User: The target is a bacterial DUF559 domain-containing protein.

Target sequence: MTKNKIIPYKPYLKELARELRKNSTIAKVLLWEQIKARRLGFQFHRQVPMDNYIVDFYCHELMLAIEVDGSTHDDEEAVQLDLKRQQKLGNYGVKFLRFEDVDIKNNVENVVKYIEEYIREIE

Starting minibinder: HSRLRREIRALRRRLRALFRRARRIMQLNAIVGAPNPELDAAGASTVQQIKRVIRELRRVERAAQ

Computed backbone of the complex, before any changes:
């Protein structure tokens, strides 16, 4: 009954998500290659609009978002806005895993193992 | 094609700036928390500019081959 909970989103985000898919970072490409096509047993999607936001990867069945953070954590305002984003989407029931792009570029296999263990805990 | 390469670099800088603007509009919408037609219109306009720049970038890149 809750497998396909629909979270509404601002209309322009659909087109923005499309453009973001055309311009993916190397870390996002590396991670996508590991999780696409139900490779972890669940269907993930890229650049998914939700509310006022776009999440990097999302599985509807698990209500699981996976975020790849860039190297810029030097803006306190951006950190506060990220916390509000995660809280807002958490109120819808969305769970978050966050990884830094360098960790993915250096060892995507470890990131995937972490994701697999997390999925086993929540499924 | 040094002129074309400079044009490609300029278009890529503009594209990065447009994506930053789009992210900021999403952030401002989150702060406001209520419907804001001006922010929505700015988001839509920014996306149209992104599409235009990507199309131009692809055209210039092909010309530089």
């Amino acid at each position: 009954m809750t497998k396909n909970k629909i979270i509404p989103y601002k209309p322009y985000l659909k087109e923005l998500a499309r453009e973001l898919r055309k311009n993916s970072t190397i870390a996002k490409v590396l991670l996508w290659e590991q999780i696409k096509a139900r490779r972890l047993g669940f269907q993930f999607h890229r650049q998914v609009p939700m509310d006022n936001y776009i999440v990097d990867f999302y599985c509807h069945e698990l209500m699981l978002a996976i975020e790849v953070d860039g190297s810029t954590h030097d803006d306190e305002e951006a950190v506060q806005l990220d916390l509000k984003r995660q809280q807002k989407l958490g109120n819808y029931g969305v769970k978050f895993l966050r990884f830094e792009d360098v960790d993915i570029k250096n060892n995507v296999e470890n990131v995937v193992k972490y994701i697999e263990e997390y999925i086993r805990e929540i499924e | 094609h040094s002129r074309l390469r400079r044009e490609i670099r300029a278009l890529r800088r503009r594209l990065r700036a447009l994506f930053r603007r789009a992210r900021r509009i999403m952030q401002l919408n989150a702060i406001v928390g209520a419907p804001n037609p001006e922010l929505d219109a700015a988001g839509a306009s920014t996306v149209q500019q992104i599409k235009r720049v990507i199309r131009e970038l692809r055209r210039v890149e092909r010309a530089a081959q």

All structures and binding effects here are predictions from modelled interfaces, not measurements.

What is your verdict on L15F+D40N+A44M+I50M: help, hindrance or neither?

Expert: A large predicted hindrance. In the template, the starting design, binder Asp40 forms a salt bridge with target Lys10, and binder Ile50 rests against target Glu19. Binder Leu15 and Ala44 only graze the target. Asn40 gives up the negative charge, but the design has no reliable modelled pose, so the cause is uncertain.

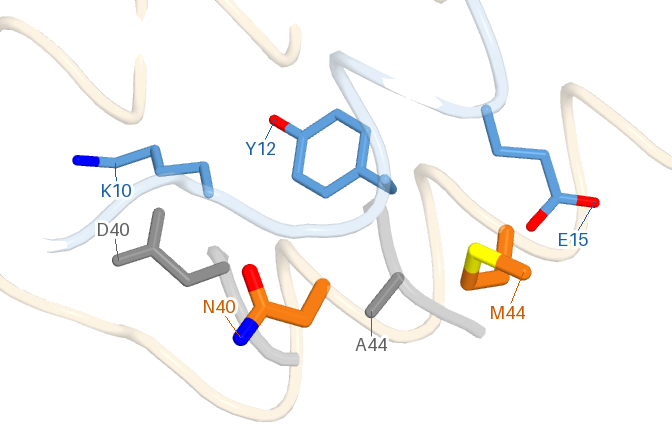
D40N and A44M near target Lys10, Tyr12 and Glu15, with old side chains gray, new ones orange and target residues blue. Throughout, dashed lines are the polar contacts of just the one model drawn; the description keeps to bonds found in a majority of the models.

User: Which binds more tightly, the Q27H design or the template?

Expert: They look equivalent in the predictions, so the template stays. Binder Gln27, on the first helix, lies against target Leu81, and histidine preserves that contact.

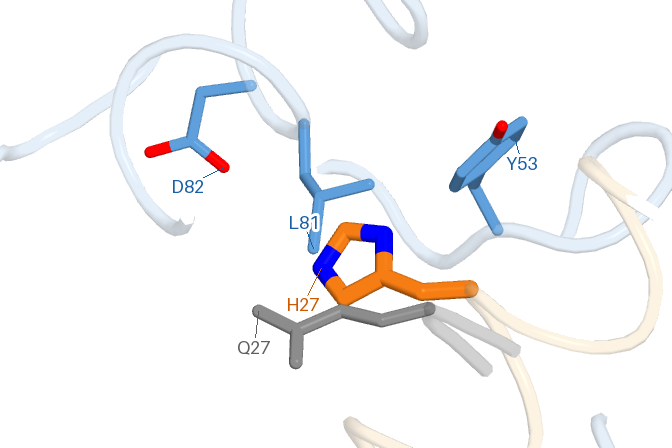
Q27H beside target Tyr53, Leu81 and Asp82.

User: Imagine the template with N29S+D40I+A44P+V47I. How would its affinity compare?

Expert: Predicted affinity is far lower. Originally, binder Asn29 meets target Asn52, and binder Val47 sits against target Glu15 and Leu16. The new design cannot be placed with confidence. Ile40 cannot form the salt bridge to target Lys10, and Pro44 may distort the binder's second helix, but neither is tested separately.

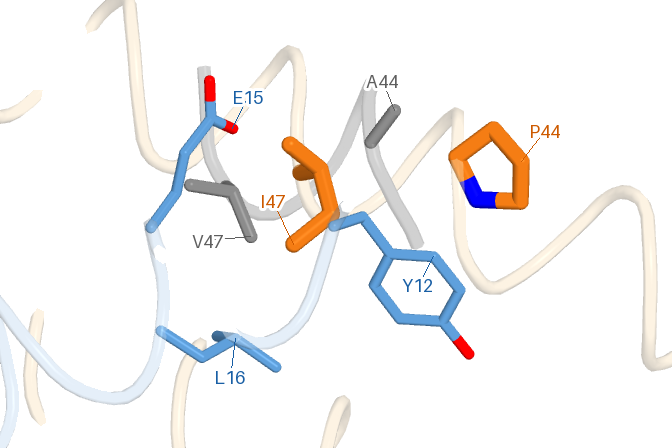
V47I and A44P near target Tyr12, Glu15 and Leu16.

User: Does F19Q+A22Y+M26F+G43Y gain or lose affinity?

Expert: It loses heavily in the predictions. Binder Phe19, Ala22 and Met26 form a nonpolar stripe around target Leu16, with the methionine also reaching target Leu13, Tyr53 and Ile54. These replacements make one position polar and add rings at the others and at binder Gly43. Crowding is plausible, though no dependable pose emerges to show it.

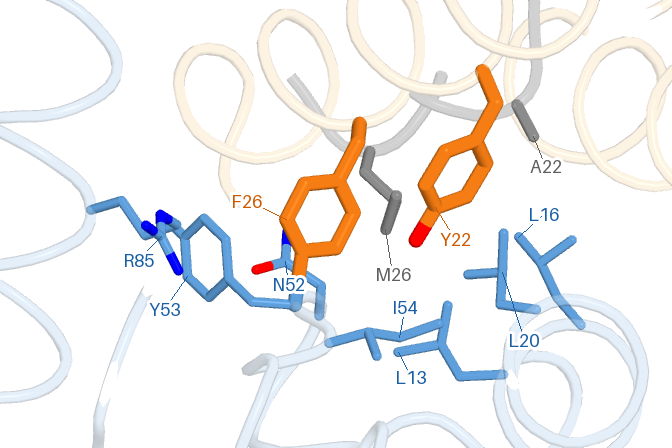
M26F and A22Y among target Leu13, Leu16, Leu20, Tyr53 and Ile54.

User: Is F19L a help, a hindrance or neither?

Expert: A predicted hindrance. Binder Phe19 spreads across target Leu16, Glu19, Leu20 and Asn23, whereas leucine leaves the binding pose uncertain. Both are hydrophobic, which suggests that this surface needs the ring's size and flat shape.

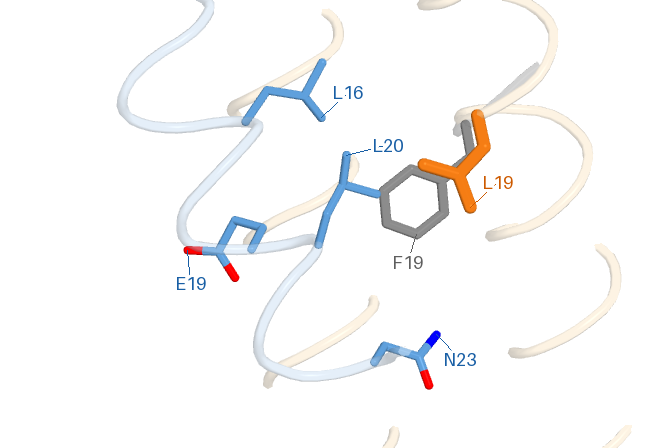
F19L facing target Leu16, Glu19, Leu20 and Asn23.

User: Compare A22L+N29R+D40I+I54V with the template. Which binds more tightly?

Expert: The template, by a wide predicted margin. Leucine adds bulk where binder Ala22 meets target Leu16, arginine puts a long, charged side chain by target Asn52, and Ile40 again removes the partner of target Lys10. Binder Ile54 had little contact to lose. With no trustworthy pose, the blame cannot be divided.

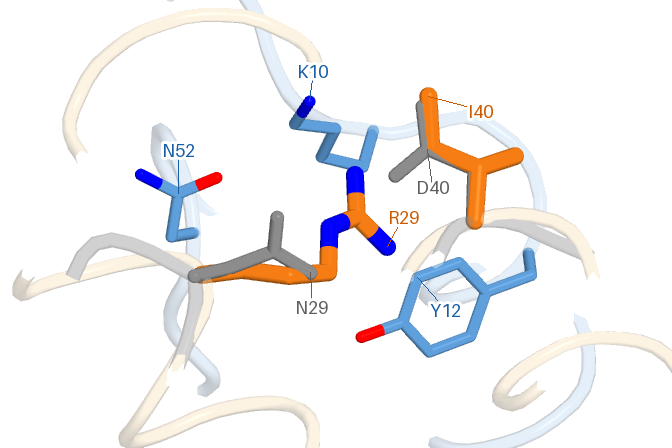
N29R and D40I, laid onto the earlier design's pose, near target Lys10, Tyr12 and Asn52.

User: Suppose only I31K changes. What happens to affinity?

Expert: Predicted affinity is roughly unchanged, and the template stays. Binder Ile31 touches target Leu81. Lysine keeps that contact and adds a salt bridge to target Glu77, while binder Ile54 settles against target Glu19. The new charge pair may earn little because water competes for both partners.

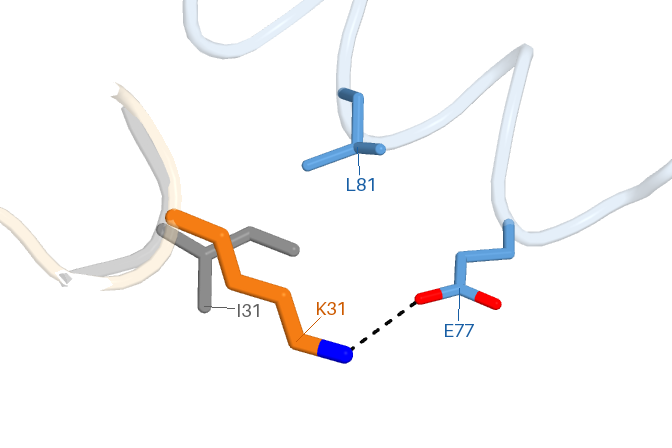
I31K beside target Glu77 and Leu81.

User: Tell me whether F19I+A30H+K51G+R58A gains or loses affinity.

Expert: It shows a large predicted loss, and its placement is unreliable. The binder gives up the Phe19 ring, the Lys51 salt bridge to target Glu15, and Arg58, which brushed target Lys22. Histidine also needs more room than binder Ala30 against target Tyr53. Any of these could contribute.

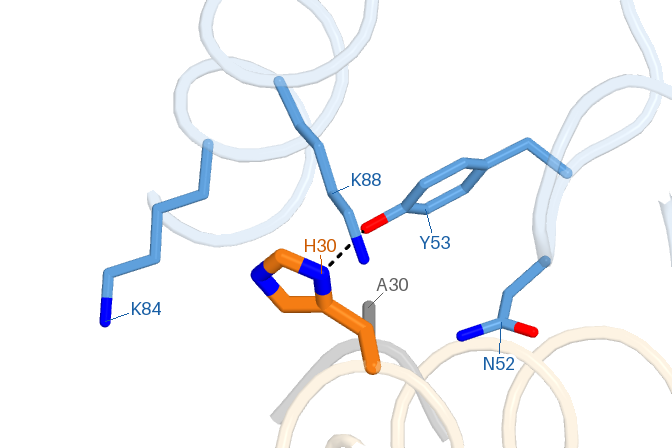
A30H near target Asn52, Tyr53, Lys84 and Lys88.

User: What is your verdict on Q48R?

Expert: Neither help nor hindrance in the predictions, so it is not kept. Binder Gln48 only skims target Glu15. Arginine could in principle pair with that acid, but it forms no lasting contact with the target.

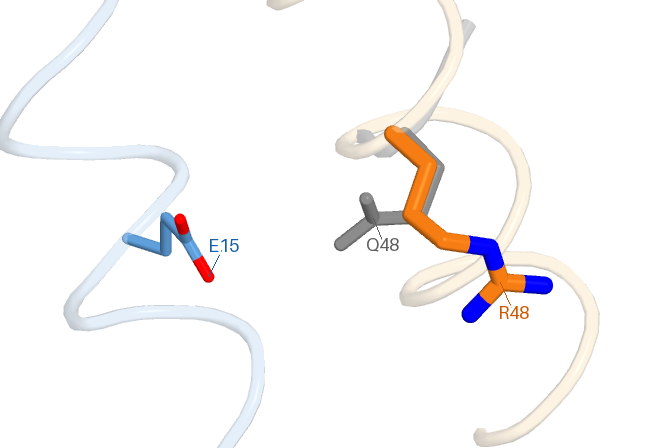
Q48R near target Glu15.

User: Which binds more tightly, the I54N design or the template?

Expert: The I54N design, by a large predicted margin, and it becomes the template. Binder Ile54, on the second helix, hardly reached target Glu19, whereas asparagine hydrogen-bonds to it. An amide probably suits this charged neighbor better than a hydrocarbon does. In the new template, binder Arg58 also hydrogen-bonds to target Asn23 and the backbone of target Lys22, and binder Gln48 to target Glu15.

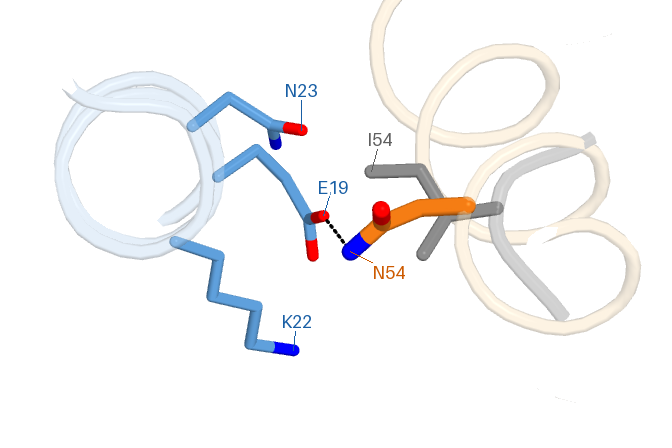
I54N beside target Glu19, Lys22 and Asn23.

User: Imagine adding L15S+Q27F+N29F+K51Y. How would affinity compare?

Expert: It is predicted to be far lower. Binder Phe27 retains the contact with target Leu81, Phe29 adds one with target Tyr12, and Ser15 loses a faint one with target Asn23. Binder Tyr51 forfeits the salt bridge to target Glu15, which also loses its hydrogen bond from binder Gln48. Leaving that acid without these partners may outweigh the gains, which include a salt bridge from binder Arg58 to target Glu19.

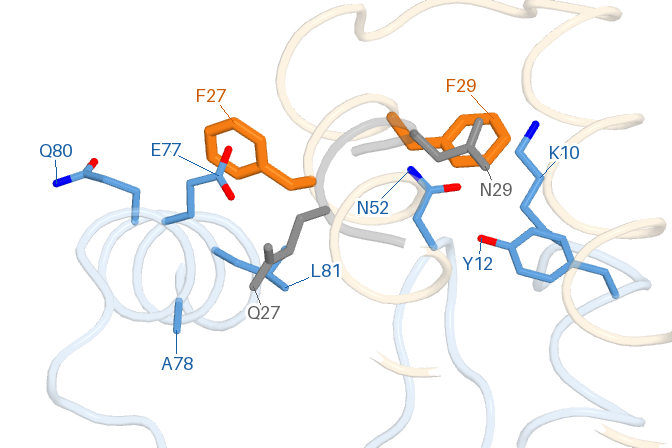
N29F and Q27F near target Lys10, Tyr12, Asn52 and Leu81.

User: Does L15A+F19Y+N29K+R58K gain or lose affinity?

Expert: It loses a great deal of predicted affinity, and the pose shifts. Binder Tyr19 keeps target Glu19 and Asn23 but loses Leu16 and Leu20. Binder Lys58 drops the arginine's hydrogen bonds, and Ala15 sits clear of the target. New hydrogen bonds from binder Lys29 to target Tyr12 and Asn52 apparently cannot compensate.

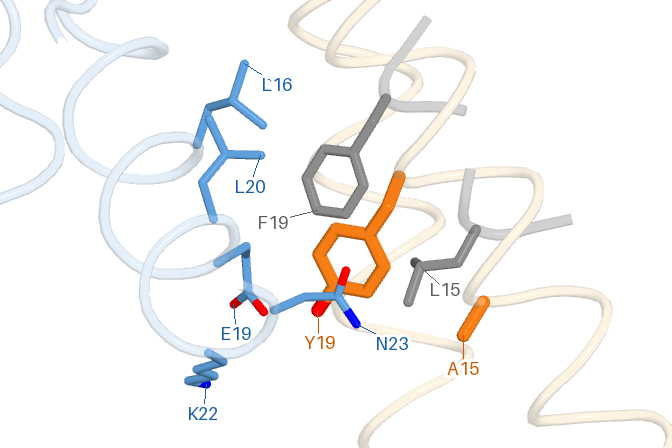
F19Y and L15A near target Leu16, Glu19, Leu20 and Asn23.

User: Is F19L+R23T+R24K+M26Y a help, a hindrance or neither?

Expert: A large predicted hindrance, with no convincing pose. Binder Arg23 and Arg24 have no persistent target contacts in the template. F19L was already unfavorable alone, and tyrosine may fit poorly where the flexible binder Met26 lies among target Leu13, Leu16, Tyr53 and Ile54.

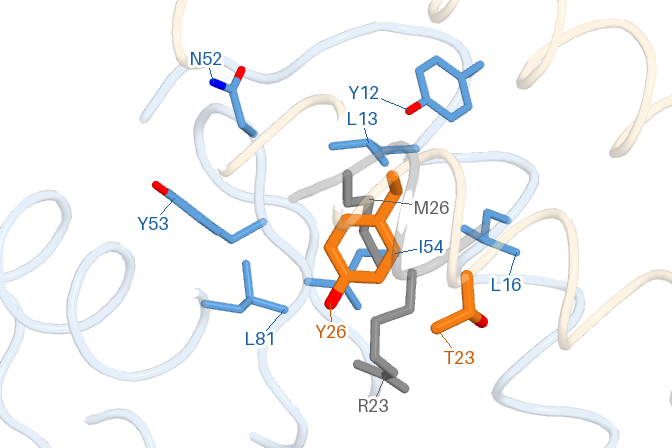
M26Y and R23T near target Leu13, Leu16, Tyr53, Ile54 and Leu81.

User: Compare A17V+Q27H+A30G+I31E with the template. Which binds more tightly?

Expert: The new design is predicted to, and it becomes the template. Binder His27 hydrogen-bonds to the backbone of target Leu81 and lies against Leu81 and Arg85. Binder Gly30 trades alanine's contact with target Tyr53 for a backbone hydrogen bond to target Lys88. Binder Glu31 keeps target Leu81 and forms a salt bridge with target Lys84, while binder position 17 stays off the interface. Q27H alone was neutral earlier, so the gain may depend on its neighbors, but no single replacement can be credited.

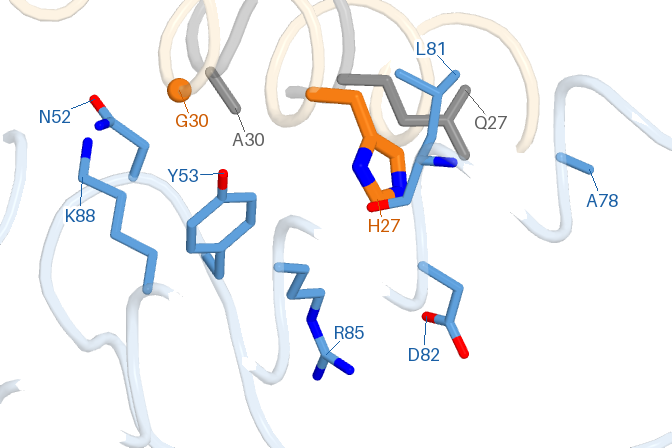
Q27H and A30G near target Tyr53, Leu81, Arg85 and Lys88.

User: Suppose the only difference is S45A. How would affinity compare?

Expert: Predicted affinity is about the same, and the template stays. Neither serine nor alanine at this spot on the binder's second helix engages the target, so losing the hydroxyl seems to matter little.

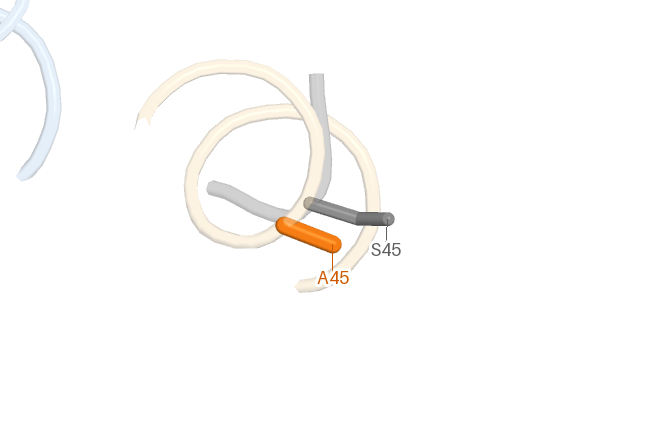
S45A, with no target residue close enough to be drawn.

User: Tell me whether V47I gains or loses affinity.

Expert: It suffers a large predicted loss. Isoleucine keeps binder Val47's contacts with target Glu15 and Leu16 and adds Tyr12. Yet on the other helix, binder His27 loses target Arg85, binder Asn29 loses target Asn52, and binder Glu31 loses target Leu81. The extra methyl group may act as a wedge that unseats the binder.

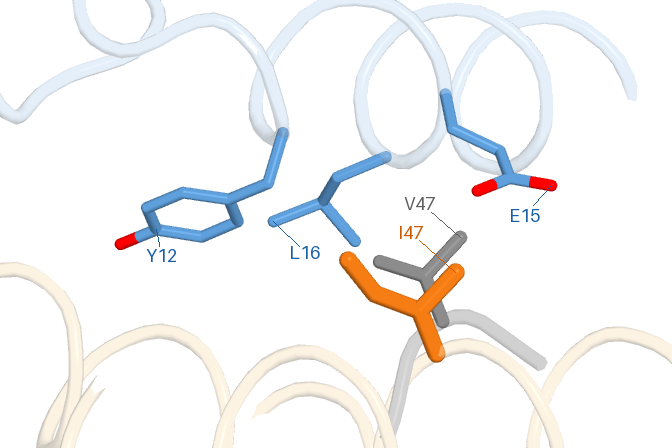
V47I against target Tyr12, Glu15 and Leu16.

User: What is your verdict on G43M?

Expert: A predicted hindrance, so it is not kept. Binder Gly43 scarcely meets target Tyr12, while methionine lies against both Tyr12 and Leu16. Binder His27 gains target Tyr53, and binder Asn29 hydrogen-bonds to target Tyr12. However, binder Asp40 fits less closely against target Lys10, and binder Gln48 loses its hydrogen bond to target Glu15. The added bulk seems to disturb more than it contributes.

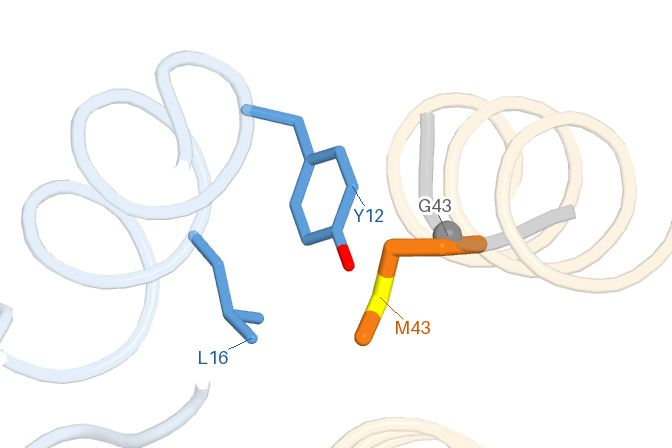
G43M against target Tyr12 and Leu16.

User: Which design is best overall, and what does this target want?

Expert: The best carries A17V+Q27H+A30G+I31E+I54N. It has a confidently modelled interface and is predicted to bind far better than the start.

Final sequence: HSRLRREIRALRRRLRVLFRRARRIMHLNGEVGAPNPELDAAGASTVQQIKRVNRELRRVERAAQ

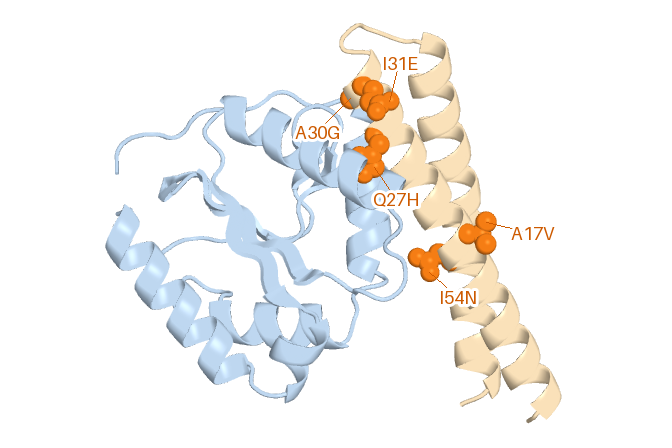
The final complex, with the target pale blue, the binder pale orange and side chains that differ from the start as orange spheres.

The predictions favor a closely fitted nonpolar center around target Leu16: the binder's Phe19 ring, small Ala22, flexible Met26 and compact Val47, with little bulk at position 43.

Around it, they favor matched polar partners. The clearest gain is binder Asn54 hydrogen-bonding to target Glu19, which binder Ile50 also touches. Binder Lys51 and Gln48 meet target Glu15, binder Asp40 pairs with target Lys10, and binder Arg58 reaches target Lys22 and Asn23. Binder His27, Gly30 and Glu31 are favored as a group along target Leu81, Lys84, Arg85 and Lys88. Nearby, binder Arg24 pairs with target Glu77, and binder Asn29 touches target Asn52.

The predictions argue against replacing binder Phe19 or adding bulk at binder positions 43 and 47. Designs that remove the charge at binder position 40 or 51 also fare poorly, though always alongside other replacements. An extra contact appears worthwhile only when the rest of the interface stays seated.